Interviewer: What stands out at this site?

Designer: A phenylalanine on a target strand, within reach of both a strand and a helix of our 91-residue minibinder. The target is a substrate-binding domain-containing protein from an unclassified Streptomyces. Every structure and change in binding here is predicted, and none is measured.

Interviewer: The target sequence is: MCHTRLHGPAVRAVDSALTAAERPDALFVVAELSPPLVLEVARRHGYDVPGDLLVVCVSEDGTAEHTEPPISTLSLQPREVAEAGIELLVAALENGDEGLTGVLVPTRLLVRESSRRPS

The binder starts as: MGEFRAVYYRSRSSGGGTRRVAVVIEDAEELRRFLRREYFPRALEFLRASRRGKRSREEILEALEEVFERLFRPLLQNIEESVAAFARRNN

Folding the sequences together gives this model.
Amino acid sequence: MCHTRLHGPAVRAVDSALTAAERPDALFVVAELSPPLVLEVARRHGYDVPGDLLVVCVSEDGTAEHTEPPISTLSLQPREVAEAGIELLVAALENGDEGLTGVLVPTRLLVRESSRRPS
Amino acid sequence: MGEFRAVYYRSRSSGGGTRRVAVVIEDAEELRRFLRREYFPRALEFLRASRRGKRSREEILEALEEVFERLFRPLLQNIEESVAAFARRNN
Repeated sequence: MCHTRLHGPAVRAVDSALTAAERPDALFVVAELSPPLVLEVARRHGYDVPGDLLVVCVSEDGTAEHTEPPISTLSLQPREVAEAGIELLVAALENGDEGLTGVLVPTRLLVRESSRRPS
Repeated sequence: MGEFRAVYYRSRSSGGGTRRVAVVIEDAEELRRFLRREYFPRALEFLRASRRGKRSREEILEALEEVFERLFRPLLQNIEESVAAFARRNN
């Protein structure tokens, strides 16, 4: 089966969520989908963002800043995760496990118009 | 592979309404692959530059995997907490 962005399992899950009998007020996508594509799918189902539906995407995609409306993104901070991982790796290789439990790289939410209630 | 799912929350808004949040969650394997793409190349480049010659290639790869798993689990928890916080917050 040819997998495209418009027909992938993540897109189908968004489609299913937006056609539910109890229509959502907000959509939070934890999937590797482009935020513009999520917005496009929401609009195909007749949602106005942010009027009818608030949208947040887990994404590092800078194009979310330039959509209409701009889309709120939750960044996993992957560069920071990698840097923390290197520090843990050095500790593990040089000194064994130093009790590095609880080292967390927080997610970072960039709030844009897609998740702000209209005034 | 059909682990993508929609999850609905109801939350009480400060305005007295009930908010219905749909959450689409990607398979954990897809998130793992994304983070490995960010972590492994950087870690390998750093080790090459720092000349960690006391360890075998196998020992280095095992440590890379162990550290990665220690990073991945808390990240999943952070995502879940962010979703829960969003579901509770009223705008």

How do they meet?

Designer: The binder's second strand pairs with the target's backbone from Asp25 to Val30, including that phenylalanine, Phe28. Its two helices lie against the target helix running from Pro78 to Glu94. Each trial makes substitutions in the reference, the best binder so far.

Interviewer: What happens with R42K and N78I?

Designer: Binder Arg42 rests on target Ala82, and binder Asn78 hydrogen-bonds to target Val105's backbone. The modelled interface deteriorates. Lys42 finds no steady partner, while Ile78 touches target Leu104 and Thr107. Isoleucine's side chain cannot make the hydrogen bond, which may contribute.

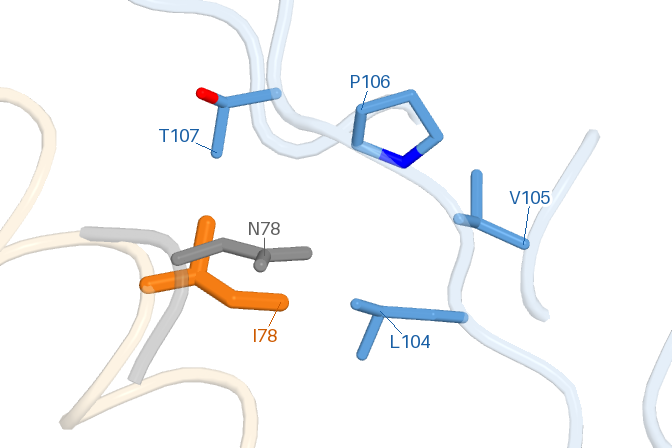
N78I beside target Leu104 to Thr107, with the old side chain gray, the new one orange and target residues blue. Dashes in these pictures mark polar contacts in a single prediction; some don't hold up in repeat predictions, and the text doesn't count them.

Interviewer: And Y8H with L75A?

Designer: Binder Tyr8 bonds to target Ala17's backbone and touches Ala20; binder Leu75 meets target Leu76. The modelled interface holds level. His8 only grazes the target and Ala75 loses contact, so both original contacts seem dispensable.

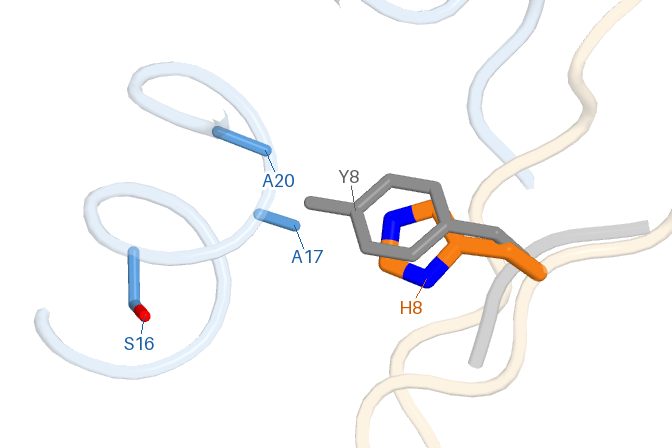
Y8H near target Ser16, Ala17 and Ala20.

Interviewer: What about V21L and Y39P?

Designer: Binder Val21 sits on target Ala26, and binder Tyr39 on target Gly85. This variant is less likely to bind, by the model. Leu21 adds target Leu27, but Pro39 has no lasting contact. Proline disrupts helices, making it the likelier culprit.

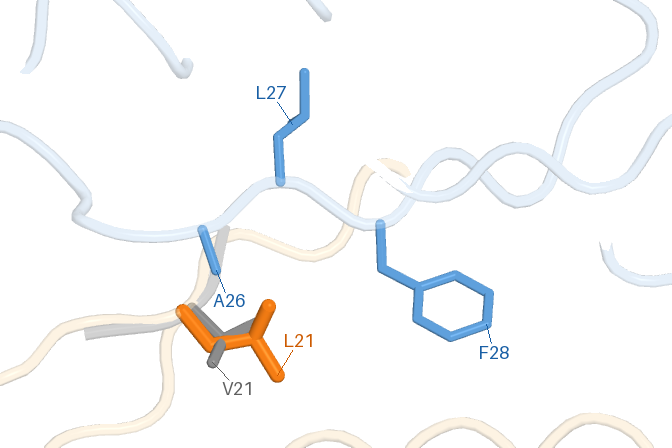
V21L beside target Ala26, Leu27 and Phe28.

Interviewer: Suppose we take S82A and F86Y.

Designer: Binder Ser82 touches target Leu74 and hydrogen-bonds to Thr107; binder Phe86 nestles against target Ala26, Phe28 and Val56. The modelled interface deteriorates sharply, with no reliable placement of the binder. Losing a hydrogen bond or pushing a hydroxyl into a nonpolar patch could each be responsible.

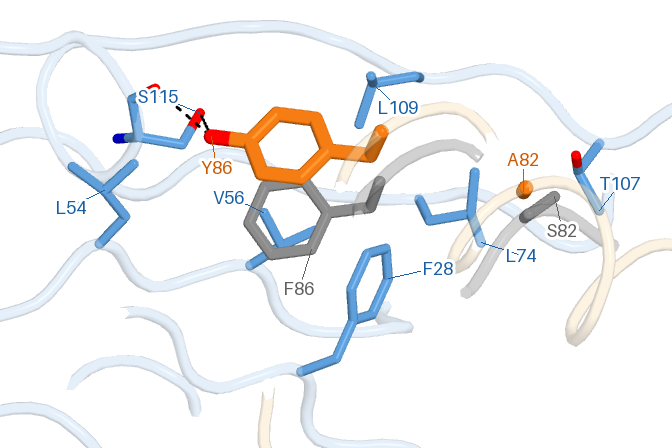
F86Y and S82A with target Phe28, Val56, Leu74 and Thr107.

Interviewer: And F86Y paired with Y39H?

Designer: Now the ring covering target Gly85 changes along with the one beside target Phe28. By the model, this is far less likely to bind, and its position is again uncertain. The shared F86Y becomes the suspect, though it never appears alone.

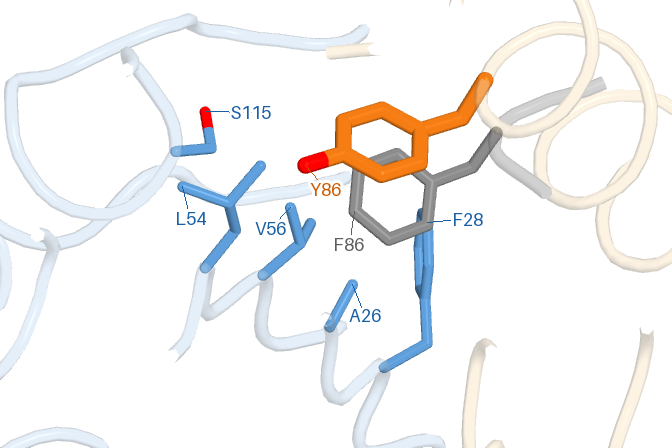
F86Y among target Ala26, Phe28, Leu54 and Val56.

Interviewer: How do T18N and V24W fare?

Designer: Binder Thr18 brushes target Asp25. Binder Val24 touches target Ala13 and Val14, and pairs with the backbone of Phe28 and Val30. The modelled interface is essentially unchanged. Asn18 stays marginal; Trp24 gives up target Val14 but keeps the backbone bonds, which may matter more than side-chain size here.

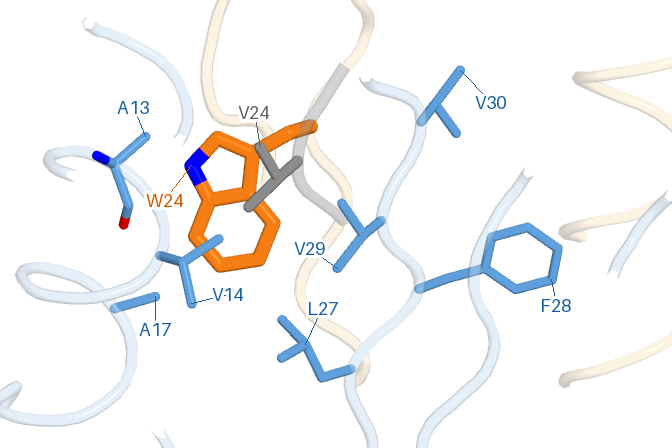
V24W near target Ala13, Val14, Phe28 and Val30.

Interviewer: What of R37K and E38S?

Designer: Binder Arg37 forms a salt bridge with target Glu32, and binder Glu38 leans on target Pro78. The variant is about as likely to bind, by the model. Ser38 keeps its contact. Lys37 loses the bridge, but one appears between binder Arg42 and target Glu83, perhaps compensating.

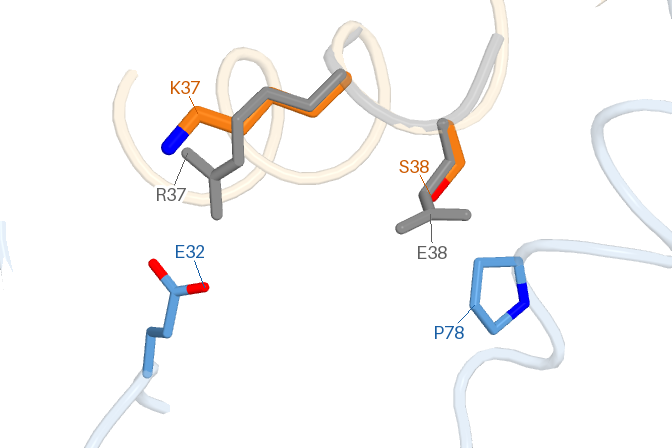
E38S and R37K with target Glu32 and Pro78.

Interviewer: Take E26N with R37F.

Designer: Binder Glu26 pairs with target Val30, touches Ala31 and bonds to Glu32's backbone, close to its negative charge. Arg37 bridges to that same target glutamate. Here the modelled interface deteriorates severely. No trustworthy arrangement emerges, so contacts cannot explain it or separate the substitutions.

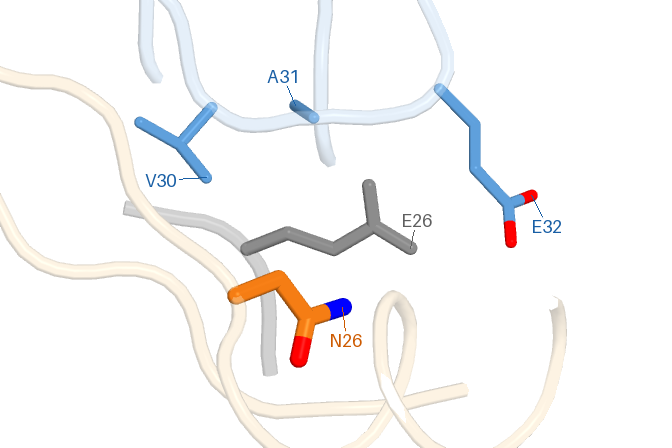
E26N beside target Val30, Ala31 and Glu32.

Interviewer: And F34Q plus L47M?

Designer: Binder Phe34 lies on target Pro78, and binder Leu47 on target Leu89. The modelled interface neither improves nor deteriorates appreciably. Gln34 hydrogen-bonds to target Glu32, apparently an even trade, while Met47 preserves the hydrophobic contact.

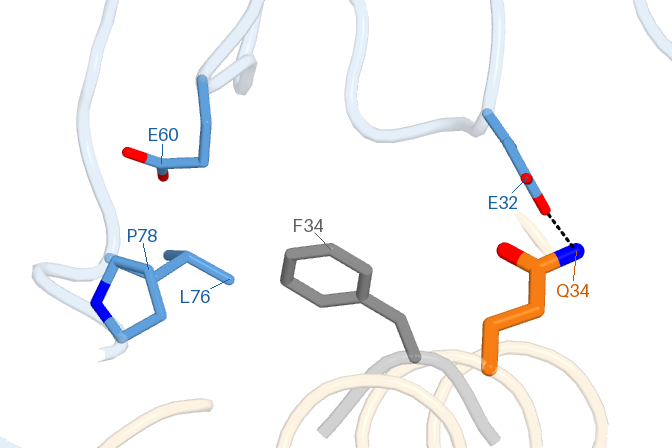
F34Q near target Glu32, Glu60, Leu76 and Pro78.

Interviewer: What do R42D and S82M do?

Designer: Binder Arg42 touches target Ala82, near the positive Arg79; binder Ser82 meets target Leu74 and Thr107. The pair is less likely to bind, by the model. Asp42 merely skims target Ile86. Met82 keeps target Leu74 but drops the Thr107 hydrogen bond, and binder Asn78 shifts its own bond from target Val105 to Thr107. Those losses may outweigh the relief from charge repulsion.

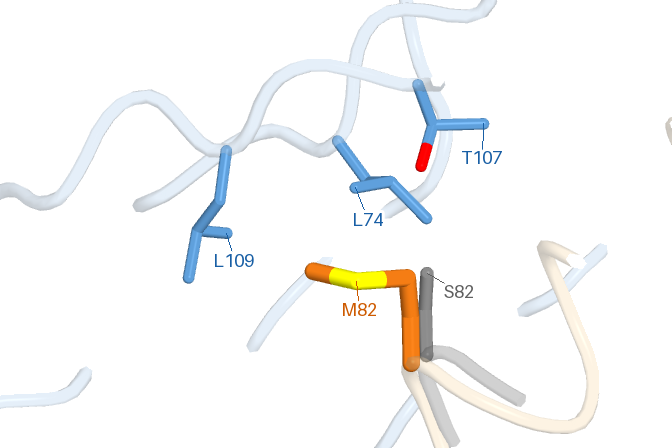
S82M with target Leu74, Thr107 and Leu109.

Interviewer: How about R37I and F86M?

Designer: These replace the bridge to target Glu32 and the ring against target Phe28. The modelled interface deteriorates greatly, leaving no dependable pose. Methionine may fill the patch less well than a flat ring, but a hydrophobic residue at binder position 37 is also under suspicion after R37F.

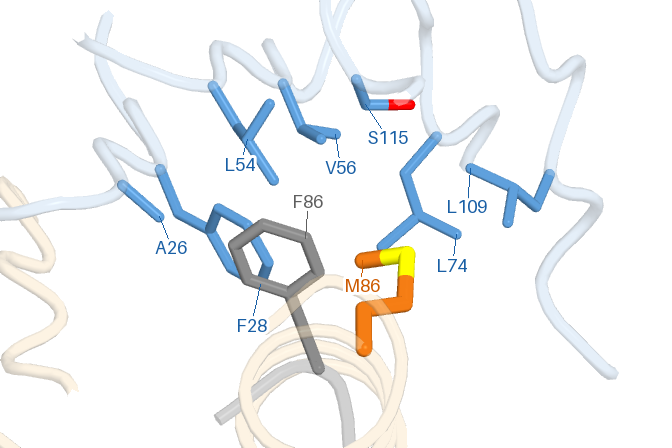
F86M among target Ala26, Phe28, Leu54 and Val56.

Interviewer: And M1I with F86N?

Designer: Binder Met1 has no regular target contact, while Phe86 occupies its nonpolar patch. By the model, the variant is much less likely to bind, and it cannot be placed with confidence. Since Met1 contributes no contact, the small, polar Asn86 is the probable cause.

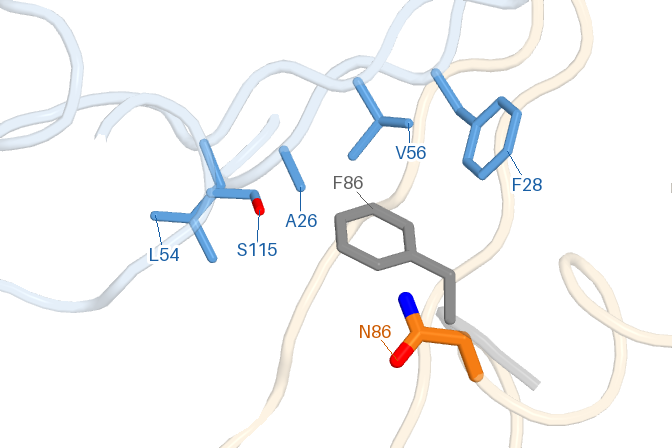
F86N, overlaid on the earlier design's pose, with target Ala26, Phe28, Leu54 and Val56.

Interviewer: What comes of R10Q and A43L?

Designer: Binder Arg10 makes a salt bridge to target Glu22, and binder Ala43 just reaches target Ile86 and Leu89. The modelled interface deteriorates. Gln10 hardly meets the glutamate. Leu43 presses on target Gly85 and Ile86, while binder Tyr39 moves off Gly85. Crowding or the missing bridge could account for it.

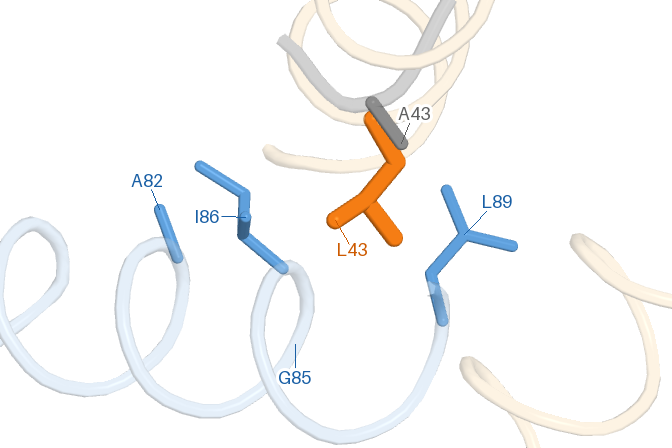
A43L beside target Ala82, Gly85, Ile86 and Leu89.

Interviewer: Consider R19F and E26Q.

Designer: Both old residues face like charges: binder Arg19 near target Arg117, and binder Glu26 near target Glu32. This design is more likely to bind, by the model, and becomes the reference. Phe19 settles against target Asp25, Ala26, Leu54 and Arg117. Gln26 keeps glutamate's contacts without its charge. Added packing and reduced repulsion may both help. E26N also removes the charge, so its poor showing may reflect the shorter side chain or the accompanying R37F.

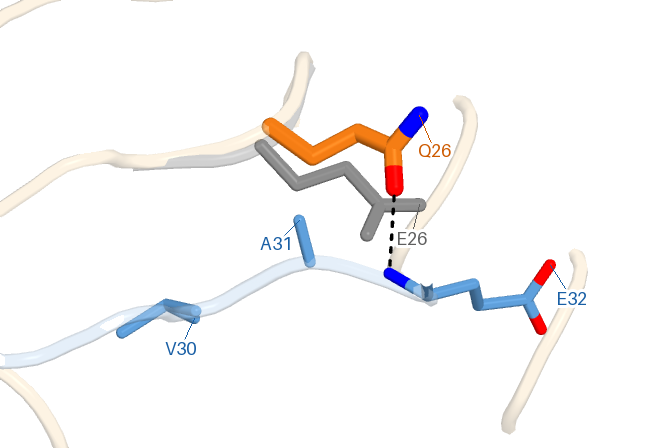
E26Q beside target Val30, Ala31 and Glu32.

Interviewer: On that reference, what about F4Y and A22R?

Designer: Binder Phe4 touches target Pro9, Ala10, Ala13 and Ala31. Binder Ala22 meets target Pro24 and pairs with Ala26 and Phe28. With both changed, the modelled interface deteriorates. Tyr4 loses target Ala31. Arg22 adds target Ala17 and Leu27, but binder Arg10 loses its salt bridge. A long, charged side chain may suit this largely nonpolar spot poorly.

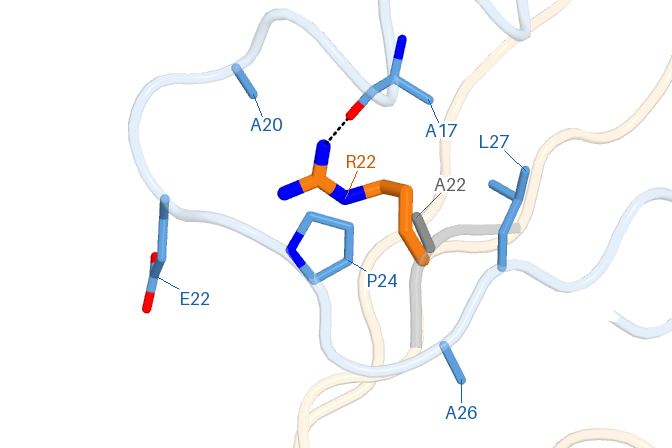
A22R near target Ala17, Glu22, Pro24 and Leu27.

Interviewer: And R20Q with L64K?

Designer: Binder Arg20 makes backbone bonds to target Asp25 and Ala26, and binder Leu64 touches target Leu89. The model finds this about equally likely to bind, so the reference stays. Gln20 retains those bonds and reaches target Glu22 and Pro24, possibly offsetting Lys64's fainter contact.

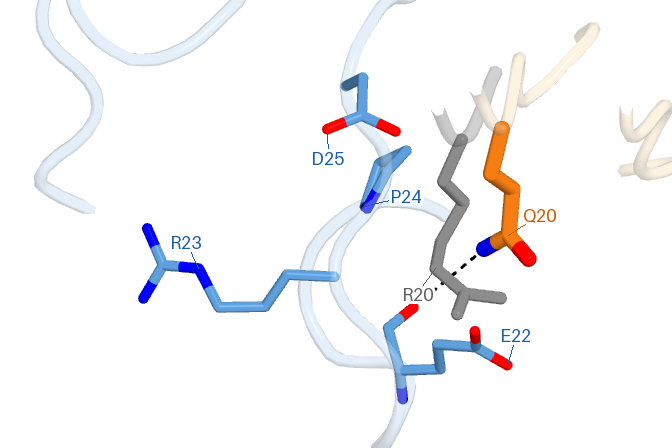
R20Q beside target Glu22 to Asp25.

Interviewer: What happens with A6V and E30W?

Designer: Binder Ala6 scarcely reaches target Ala17, and binder Glu30 has no consistent partner. The modelled interface improves greatly, and both substitutions are kept. Val6 now rests on target Ala17, while Trp30 spreads over target Val30, Ala31, Glu32 and Val58. Covering that mostly nonpolar surface plausibly supplies much of the gain, though neither substitution is assessed alone.

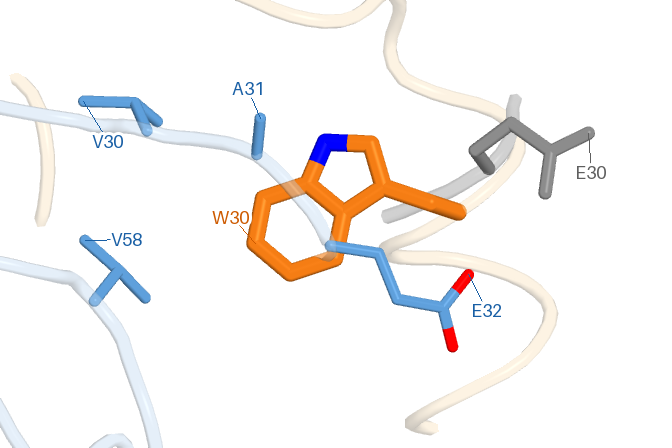
E30W with target Val30, Ala31, Glu32 and Val58.

Interviewer: Which design is best overall?

Designer: That one, carrying A6V, R19F, E26Q and E30W. Its interface is confidently predicted, and by the model it is far more likely to bind than the start. Its sequence is: MGEFRVVYYRSRSSGGGTFRVAVVIQDAEWLRRFLRREYFPRALEFLRASRRGKRSREEILEALEEVFERLFRPLLQNIEESVAAFARRNN

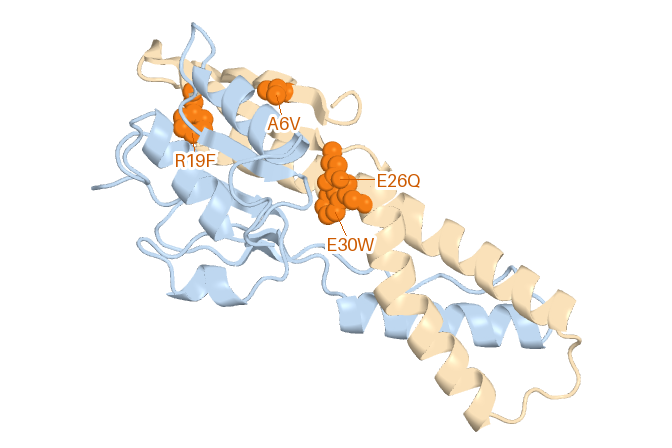
The final complex, target pale blue and binder pale orange, with side chains that differ from the start as orange spheres.

Interviewer: So what does this target want from a binder?

Designer: The predictions favor a strand paired through binder positions 20, 22, 24 and 26, with hydrophobic helix faces covering the target from Val81 to Leu93. They favor keeping binder Phe86 against target Phe28 and Val56, since every variant replacing it fares far worse, and keeping the hydrogen bonds of binder Asn78 and Ser82. The gains come with aromatic side chains at binder positions 19 and 30, valine at 6 and neutral glutamine at 26, always in pairs.

Binder positions 8, 38 and 75 look forgiving. The predictions argue against like charges facing target Arg117 or Glu32 and, more tentatively, against proline at binder position 39, bulk at 22 or 43, and hydrophobic residues at 37. More contacts alone do not ensure a better modelled interface.